# Sequence Variation in a Two-Helix Minibinder for HAUS8

The target is the 65-kDa microtubule-associated protein 8 (HAUS8) from Pentapetalae, a subunit of the augmin complex, which supports microtubule nucleation in the spindle; the chain used here may be only one domain of it. Every structure and every binding outcome below is a computed prediction, and nothing has been measured, so whether any of these designs really binds remains unknown.

Target sequence: MRSSNLLETSCGYLLQELQMIWNEVGQDHFEREKVLLDLEQECLEVYRKKVDAANTSRARLHQELAEAEAEFTHLLLSLGERSLPGRPEKMAGTLKEQLDSITPALREMRLRKEERVNQFRTVQGQIQKISAEIAGESESEYDDLSSDIMVNENDLSLKKLEEYQTELQRLRNEKNERLMRWNNI

The binder is a 64-residue minibinder with two helices joined by an acidic loop.

Starting binder sequence: SREKLQRLIAARDRNREALDEYIAAADEEDDDDDDDEEEDEEIAQRLIQANQALQREIVAAALS

In silico complex, binder last:
């Protein structure tokens, strides 16, 4: 991009026009110098403001990337995973490219977490329901216990889910044993 | 502004915490599981690079 050449050409033309006007009106050379120094200062301030805006934008992108990487890591740890298969790129490219690279991976991890939370809520609700049945409690008229389940989002690993599934099966076996004894009387 | 600096510092601190937790989880998971170190190194490297970039931005913001 050659935008700096366009700006330089435009400033030169305007400076020439300014000099021509000053020559026509007979502007004092001391006053001309004063105006040109003021102009230089104003131009530097404009450039400084543009640089400052660019620095702010760069800092925001770094913040966004760091926060995305931290969230991705916490999601991996929560799910008991070490990596995400198919995350293709190393830390390469511009900041925007790096953000574009992690965005779909982060979306996938959030979906996995949501699905896993639902699985935990379901199995824990089933455990709660069958435990109440074993304890002799009748079916509740508004027995939607899954909405009251507190899922520990710090451990959503498949290993932990399997532990709950095993406990559920143990409880089902216990209920069947109690039912068999009851009927043999 | 001070709000921008505070946000950068908070992001750096959260990123550092994520790195520390990731490293701790790798050590806790298994002493015999060193053969998959390349994948762990990549994730840790991303966190380290992001943290270093944030530190540079924090210093730049504090000096401006």

The site on the target is a helical stretch running from T56 to L77, followed by a loop that includes R82, S83, R87 and M91. It mixes small and greasy residues (A59, A66, A70, L77) with charged ones (R58, E67, E69, R82). In the starting model, binder helix 1 lies along this stretch through K4, L8, A11, A18 and Y22, while helix 2 contributes R46, L47, A50, L54 and E57. Acidic residues of the binder pair with target arginines at both ends: E57 with R58, and E29 and D40 with R82. In the middle, binder R46 forms a salt bridge with target E69. This starting design is the first lead.

## 1. R7A/D33E/I43Y

With R7A/D33E/I43Y, the predicted hold of the binder on the target loosens markedly, and the starting design remains the current lead. In that lead, R7 on helix 1 only grazes target Q63, D33 in the loop has no lasting contact, and I43 on helix 2 packs against S83. The model gives no reliable placement for the variant, so its new contacts cannot be read. The modest contacts being replaced do not explain so large a drop.

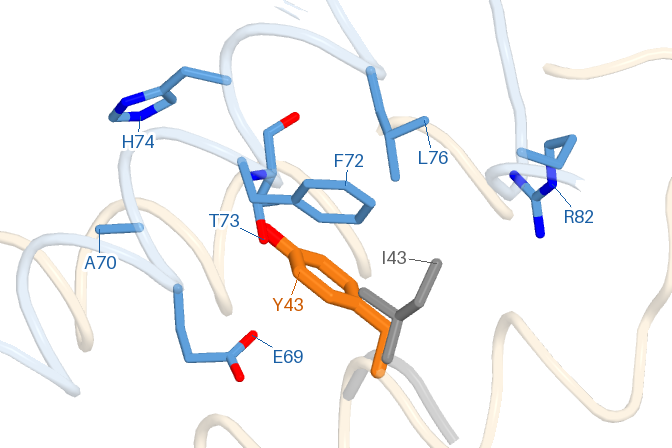
Close-up of I43Y laid onto the earlier design's pose, with the old side chain in gray, the new one in orange and target residues, including E69, T73 and R82, in blue. Throughout, dashed lines are the polar contacts of just the one model drawn; the text follows the consensus of the predictions, so the two can differ.

## 2. R14K/E39D/L47S/A50W

My read on R14K/E39D/L47S/A50W is a probable large loss in affinity, going by the prediction; the lead does not change. R14 pairs with target E67 and E39 hydrogen-bonds to S83, and both mutations keep the charge. On helix 2, L47 packs on E69 and T73, and A50 sits against A66. L47S may contribute to the loss, since a small polar serine offers far less greasy surface than leucine. No trustworthy pose emerges, and the four mutations cannot be separated.

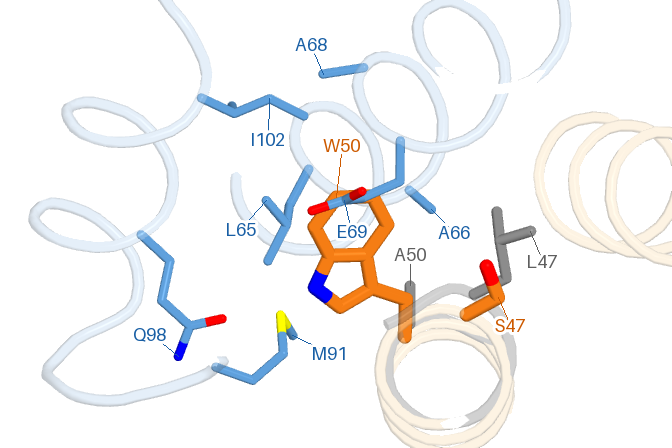
Close-up of L47S and A50W laid onto the earlier design's pose, with target residues including L65, A66, E69 and M91.

## 3. N15T/Y22V/I23L/R46Y

The N15T/Y22V/I23L/R46Y variant shows much poorer predicted binding, so the starting design is kept. N15 packs on target A66 and hydrogen-bonds to its backbone, and I23 has no steady contact. Y22 packs on T73 and L77, and its side chain bonds to the backbone of R82. R46 pairs with E69 and also lies near R87, a like charge. Valine at 22 has no hydrogen-bonding group, which may be part of the cost. The binding pose is too uncertain to show what the new residues do.

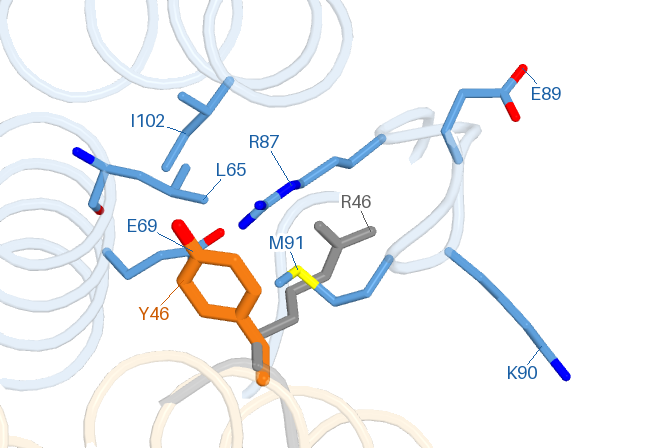
Close-up of R46Y laid onto the earlier design's pose, with target residues including E69, R87, K90 and M91.

## 4. A11Y/D40E/R46L/A53L

Variant A11Y/D40E/R46L/A53L, scored against the target, gives a large predicted loss in affinity, and the lead stands. A11 packs on target E67 and A53 on H62, while D40 forms a salt bridge with R82, a charge that D40E preserves. R46 holds E69, and an uncharged leucine cannot. Extra bulk at 53, close to H62, is one possible reason for the drop. With no dependable model of the complex, the share of each mutation stays open.

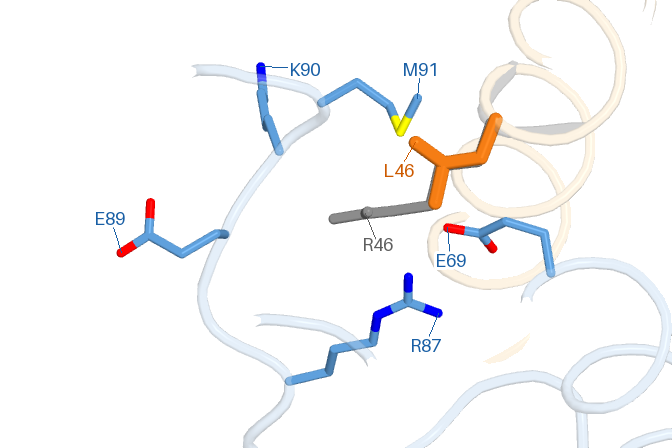
Close-up of R46L laid onto the earlier design's pose, with target residues E69, R87, E89, K90 and M91.

## 5. E39N/E42A/E57L

For E39N/E42A/E57L, binding is predicted to deteriorate sharply versus the current lead, which is retained. E39 hydrogen-bonds to target S83, and E42 only brushes E89 and K90. Near the end of helix 2, E57 packs on R58, A59 and H62 and forms a salt bridge with R58. Leucine carries no charge to answer that arginine, a likely contributor. The variant's own contacts remain unresolved.

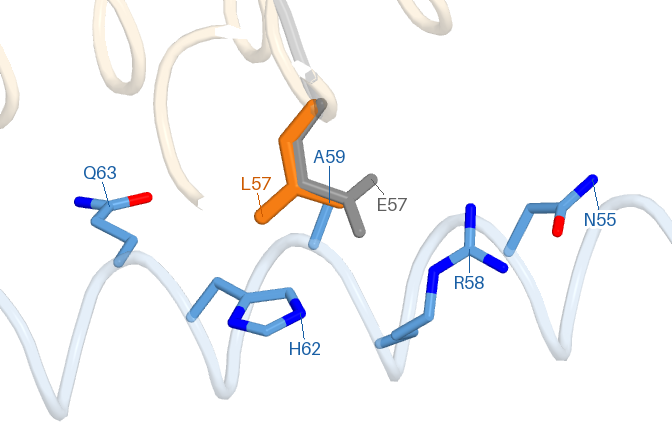
Close-up of E57L laid onto the earlier design's pose, with target residues N55, R58, A59, H62 and Q63.

## 6. A18K/Y22I/R46Q/E57R

With A18K/Y22I/R46Q/E57R, the computed hold on the target loosens greatly, and the lead carries on unchanged. A18 packs on target A70, T73 and H74; Y22 on T73 and L77; R46 pairs with E69; and E57 pairs with R58. The simplest inference concerns E57R, which sets a positive charge where the target already has R58, so that attraction turns into repulsion. The other three mutations also touch working contacts, and the model does not settle on a pose that could apportion the blame.

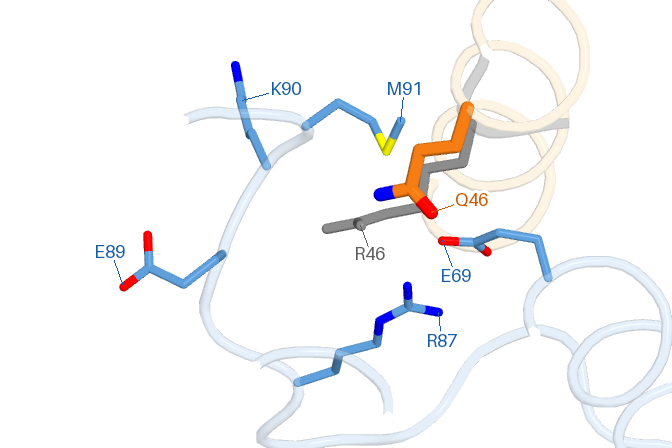
Close-up of R46Q laid onto the earlier design's pose, with target residues E69, R87, E89, K90 and M91.

## 7. E21N/Q49E/Q55G/E57M

My read on E21N/Q49E/Q55G/E57M is again a probable large loss in affinity, as predicted, and the lead is not replaced. Here the variant's contacts can be read, in a different pose. E21 had hydrogen-bonded to target H74, Q49 had packed on M91, and E57 had paired with R58; N21, E49 and M57 keep no steady contact. G55 gains only a light touch on Q63 and A66. Methionine cannot form a salt bridge with R58, which fits the loss, though the altered pose affects every position.

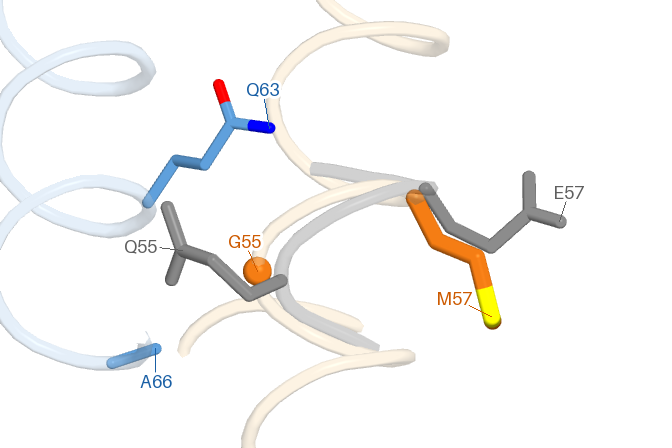
Close-up of E57M and Q55G, with the old binder laid onto the new pose and target residues Q63 and A66 drawn.

## 8. N15M/A18H/E21W

The N15M/A18H/E21W variant shows much poorer modelled binding, and the starting design is still the current lead. All three residues sit on helix 1: N15 bonds to the backbone of target A66, A18 lies against A70, T73 and H74, and E21 hydrogen-bonds to H74. Histidine is much larger than alanine, as lysine was in round 6, so crowding at 18 is a reasonable suspicion. It stays a suspicion, because the three mutations come together and their contacts are not resolved.

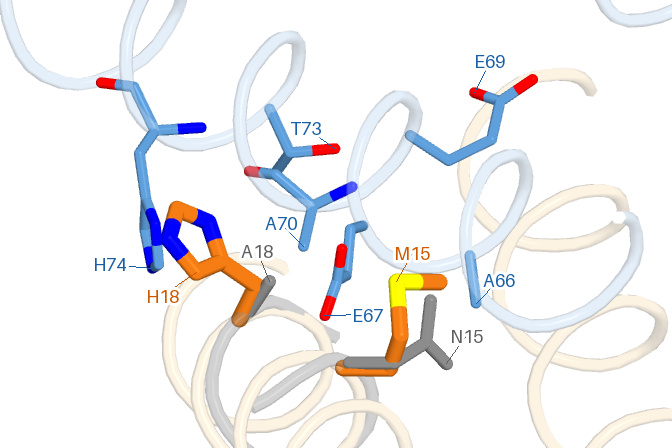
Close-up of A18H and N15M laid onto the earlier design's pose, with target residues including A66, E69, A70, T73 and H74.

## 9. K4R/E29D/R46H/L54W

Variant K4R/E29D/R46H/L54W, scored against the target, brings a large expected loss in affinity; the lead holds its place. K4R and E29D keep their charges, at positions that meet target T56 and R82 respectively. R46 pairs with E69, and L54 packs on H62, Q63 and A66. Tryptophan is bulkier than leucine and may not fit at 54, but this is only an inference, since the prediction leaves the binder's placement unsettled.

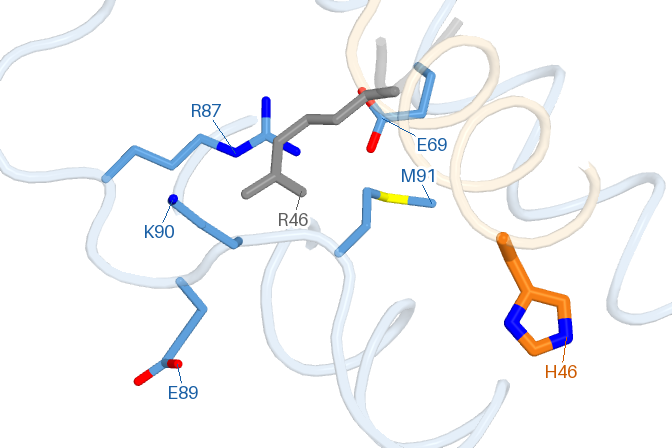
Close-up of R46H laid onto the earlier design's pose, with target residues E69, R87, E89, K90 and M91.

## 10. N15F/E21R/E29N/R46K

For N15F/E21R/E29N/R46K, binding is predicted to deteriorate strongly versus the current lead, which goes forward as before. N15 meets target A66, E21 meets H74, and E29 forms a salt bridge with R82. R46K retains the positive charge that faces E69. E29N, by contrast, removes the negative charge opposite R82, and that may weaken the loop's hold. No firm pose is available to test the idea.

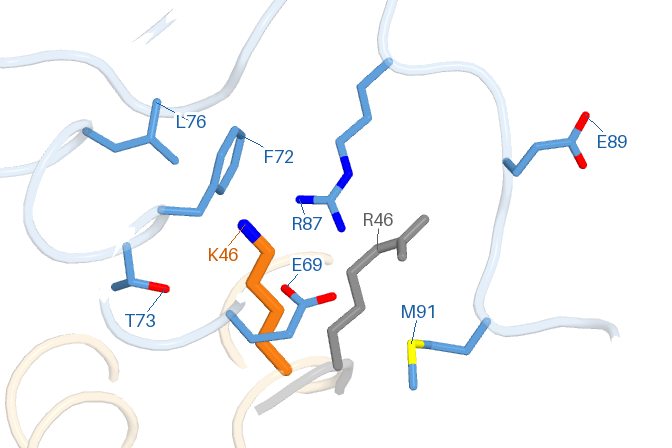
Close-up of R46K laid onto the earlier design's pose, with target residues including E69, T73, R87 and M91.

## 11. A11G/A18M/E39L/A53R

With A11G/A18M/E39L/A53R, the predicted hold on the target loosens by a wide margin, and the lead is untouched. A11 packs on target E67, A18 on A70, T73 and H74, E39 on S83, and A53 on H62. A18M and A53R both replace a small alanine with a long side chain, and larger residues at these two positions also accompanied losses in earlier rounds. Limited room there is a consistent reading, not a proven one, as the new contacts cannot be seen.

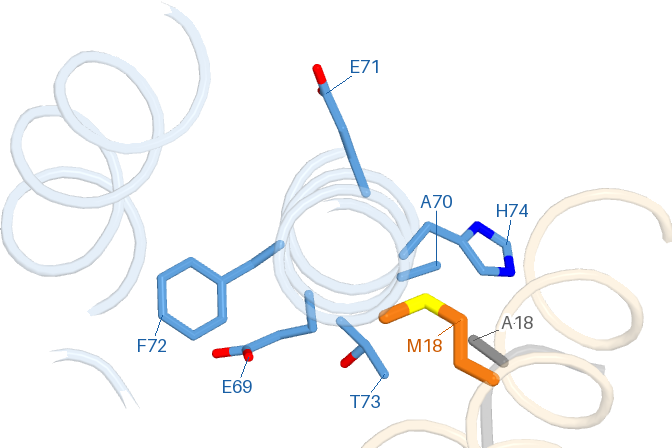
Close-up of A18M laid onto the earlier design's pose, with target residues including E69, A70, T73 and H74.

## 12. E21N/R46Y/A50R

My read on E21N/R46Y/A50R is a probable gain in affinity, a plain one by prediction, and this variant becomes the current lead. N21 gives up the hydrogen bond of E21 to target H74 and merely grazes L77. Y46 loses the salt bridge of R46 with E69, but packs on K90 and M91 and bonds to the backbone of K90. R50 replaces an alanine that touched only A66: it forms a salt bridge with E69, hydrogen-bonds to H62 and Q98, and packs on L65, A66 and E69. Elsewhere, N15 loses its contacts with A66, A11 moves from E67 to Q63, and R14 adds packing on A70. The gain plausibly owes something to R50's positive charge beside E69, though the three mutations are not tested apart.

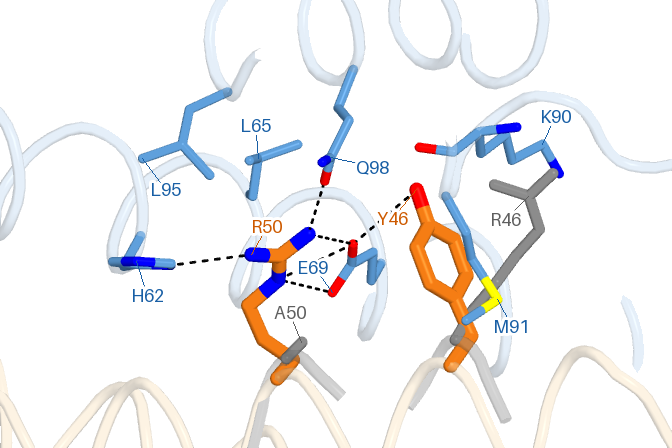
Close-up of R46Y and A50R, with target residues including H62, L65, E69, M91 and Q98.

## 13. D33E/D36E/I43Y

The D33E/D36E/I43Y variant shows much poorer predicted binding than the new lead, which stays in place. D33 and D36 have no steady contact with the target, and both mutations keep the negative charge. I43 packs on target S83. Nothing in these contacts accounts for so large a fall, and the variant's pose is too poorly defined to supply an answer.

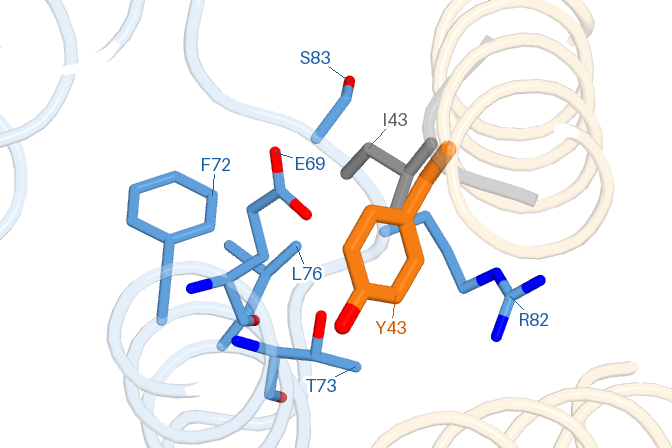
Close-up of I43Y laid onto the earlier design's pose, with target residues including E69, T73, R82 and S83.

## 14. N21M/Y22Q/I43H/L47N

Variant N21M/Y22Q/I43H/L47N, scored against the target, shows a large computed loss in affinity, so the round 12 design remains the lead. N21 and L47 make only light contacts there, N21 with target L77 and L47 with E69 and T73, while I43 packs on S83. Y22 is more engaged, packing on T73, L77 and R82. Glutamine lacks the aromatic ring that does this packing, a possible cause among four mutations whose new contacts are unknown.

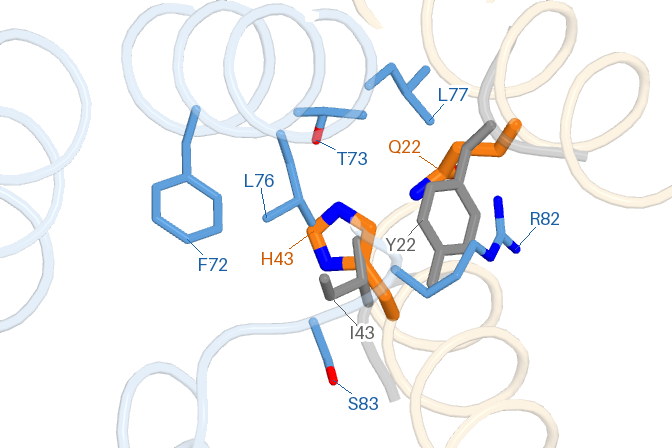
Close-up of Y22Q and I43H laid onto the earlier design's pose, with target residues including T73, L77, R82 and S83.

## 15. R7E/Q49K/R50D

For R7E/Q49K/R50D, binding is predicted to deteriorate severely versus the current lead, and the lead is kept. R7 packs on target Q63 and Q49 on M91. R50 has the most to lose, with its salt bridge to E69 and hydrogen bonds to H62 and Q98. Aspartate would place a negative charge near the negative E69, so repulsion is a likely part of the loss. R7E also reverses a charge, and the uncertain pose does not separate the two.

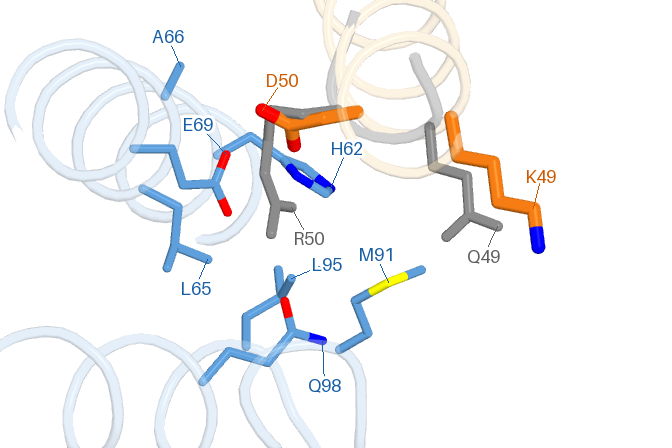
Close-up of R50D and Q49K laid onto the earlier design's pose, with target residues including H62, E69, M91 and Q98.

## 16. Q6R/N21E/Y46Q

With Q6R/N21E/Y46Q, the modelled hold on the target loosens heavily, and the lead does not move. Q6 has no steady contact and N21 barely reaches target L77. Y46 packs on K90 and M91 and bonds to the backbone of K90. Glutamine is polar but has no ring to lay against M91, which may matter here. The prediction yields no settled complex in which to check this.

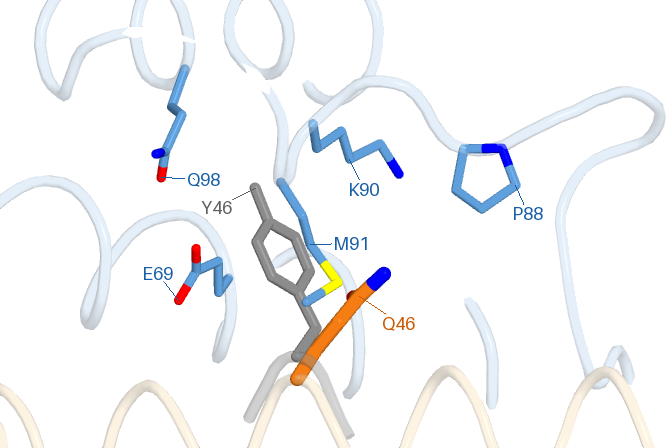
Close-up of Y46Q laid onto the earlier design's pose, with target residues including E69, K90, M91 and Q98.

## 17. R7A/A25I/D40L/I43Y

My read on R7A/A25I/D40L/I43Y is a probable gain in affinity, again a plain one by prediction, and this variant takes over as the current lead. The pose shifts. A7 packs on target A59 and R60, where R7 had packed on Q63. I25 packs on L76, L77 and R82, which A25 had scarcely reached. L40 lightly touches R82, where D40 had no steady contact. Y43 exchanges the packing of I43 on S83 for a hydrogen bond to E69 and packing on E69, T73, L84 and M91. K4 and A10 gain packing, on N55 and T56 and on Q63 respectively, while Y22 loses its bond to the backbone of R82, K4 its bond to T56, and A18 its packing on T73. Tyrosine suits a mixed patch because it is both aromatic and polar, so Y43 may well help, but the credit belongs to the set.

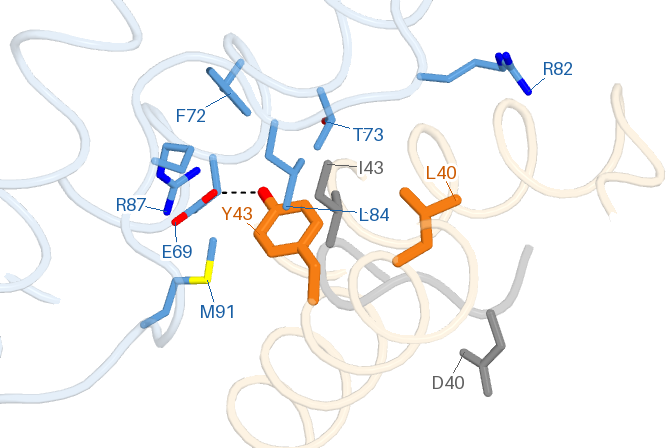
Close-up of I43Y and D40L, with target residues including E69, T73, R82, L84 and M91.

## 18. I25L/E29N/R50E

The I25L/E29N/R50E variant shows much poorer predicted binding, and the round 17 design stays in the lead. I25 packs on target L76, L77 and R82, and leucine is similarly greasy. E29 packs on R82, and R50 hydrogen-bonds to H62 and packs on L65. R50E reverses the charge at 50, as R50D did in round 15, and this may again be costly. The contacts of the variant itself are not reliably modelled.

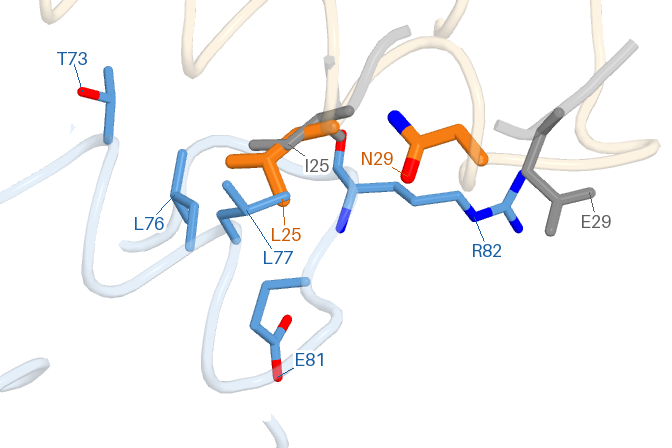
Close-up of I25L and E29N laid onto the earlier design's pose, with target residues including L76, L77, E81 and R82.

## 19. The best design and what the target asks of a binder

The best design overall is the round 17 variant, predicted to bind better than the starting design. It carries R7A, E21N, A25I, D40L, I43Y, R46Y and A50R.

Final binder sequence: SREKLQALIAARDRNREALDNYIAIADEEDDDDDDDEEELEEYAQYLIQRNQALQREIVAAALS

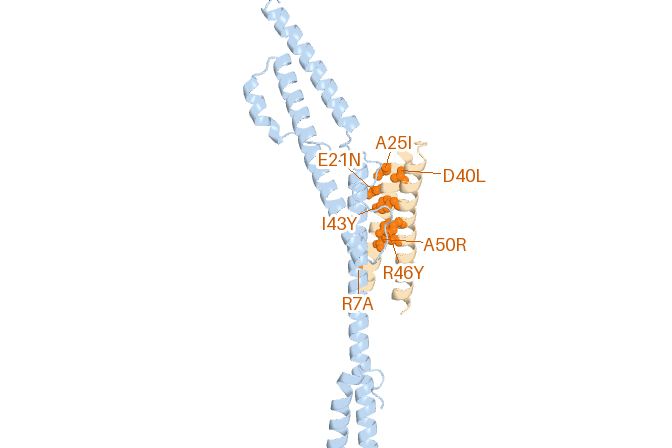
The whole final complex, with the target in pale blue, the binder in pale orange, and the side chains that differ from the start as orange spheres.

In its modelled interface, helix 1 runs along the target helices with small or greasy residues: A7 and L8 at A59, A11 at H62 and Q63, A18 at E69 and A70, and I25 at L76, L77 and R82. Helix 2 adds Y43, Y46 and R50, which together reach H62, L65, E69, M91 and Q98.

The predictions favor a long, positive side chain at 50. Arginine arrives with a gain, whereas tryptophan, aspartate and glutamate all appear in losing sets. They also favor tyrosine at 43 and 46, near E69 and M91, but with more doubt, because each tyrosine also occurs in sets that lose. A greasy residue at 25 looks suited to L76 and L77, and the failure of the set with leucine there does not show that leucine itself is at fault.

Acidic residues appear useful at the two ends, E57 facing R58, and E29 and D31 near R82. Every replacement tried at 57 drops the negative charge, and every one comes with a large predicted loss. The predictions also advise against large side chains at 18 and 53, polar replacements for L47, and a negative charge at 50. Since all these mutations were made in groups, each lesson is a well-supported guess rather than an isolated effect.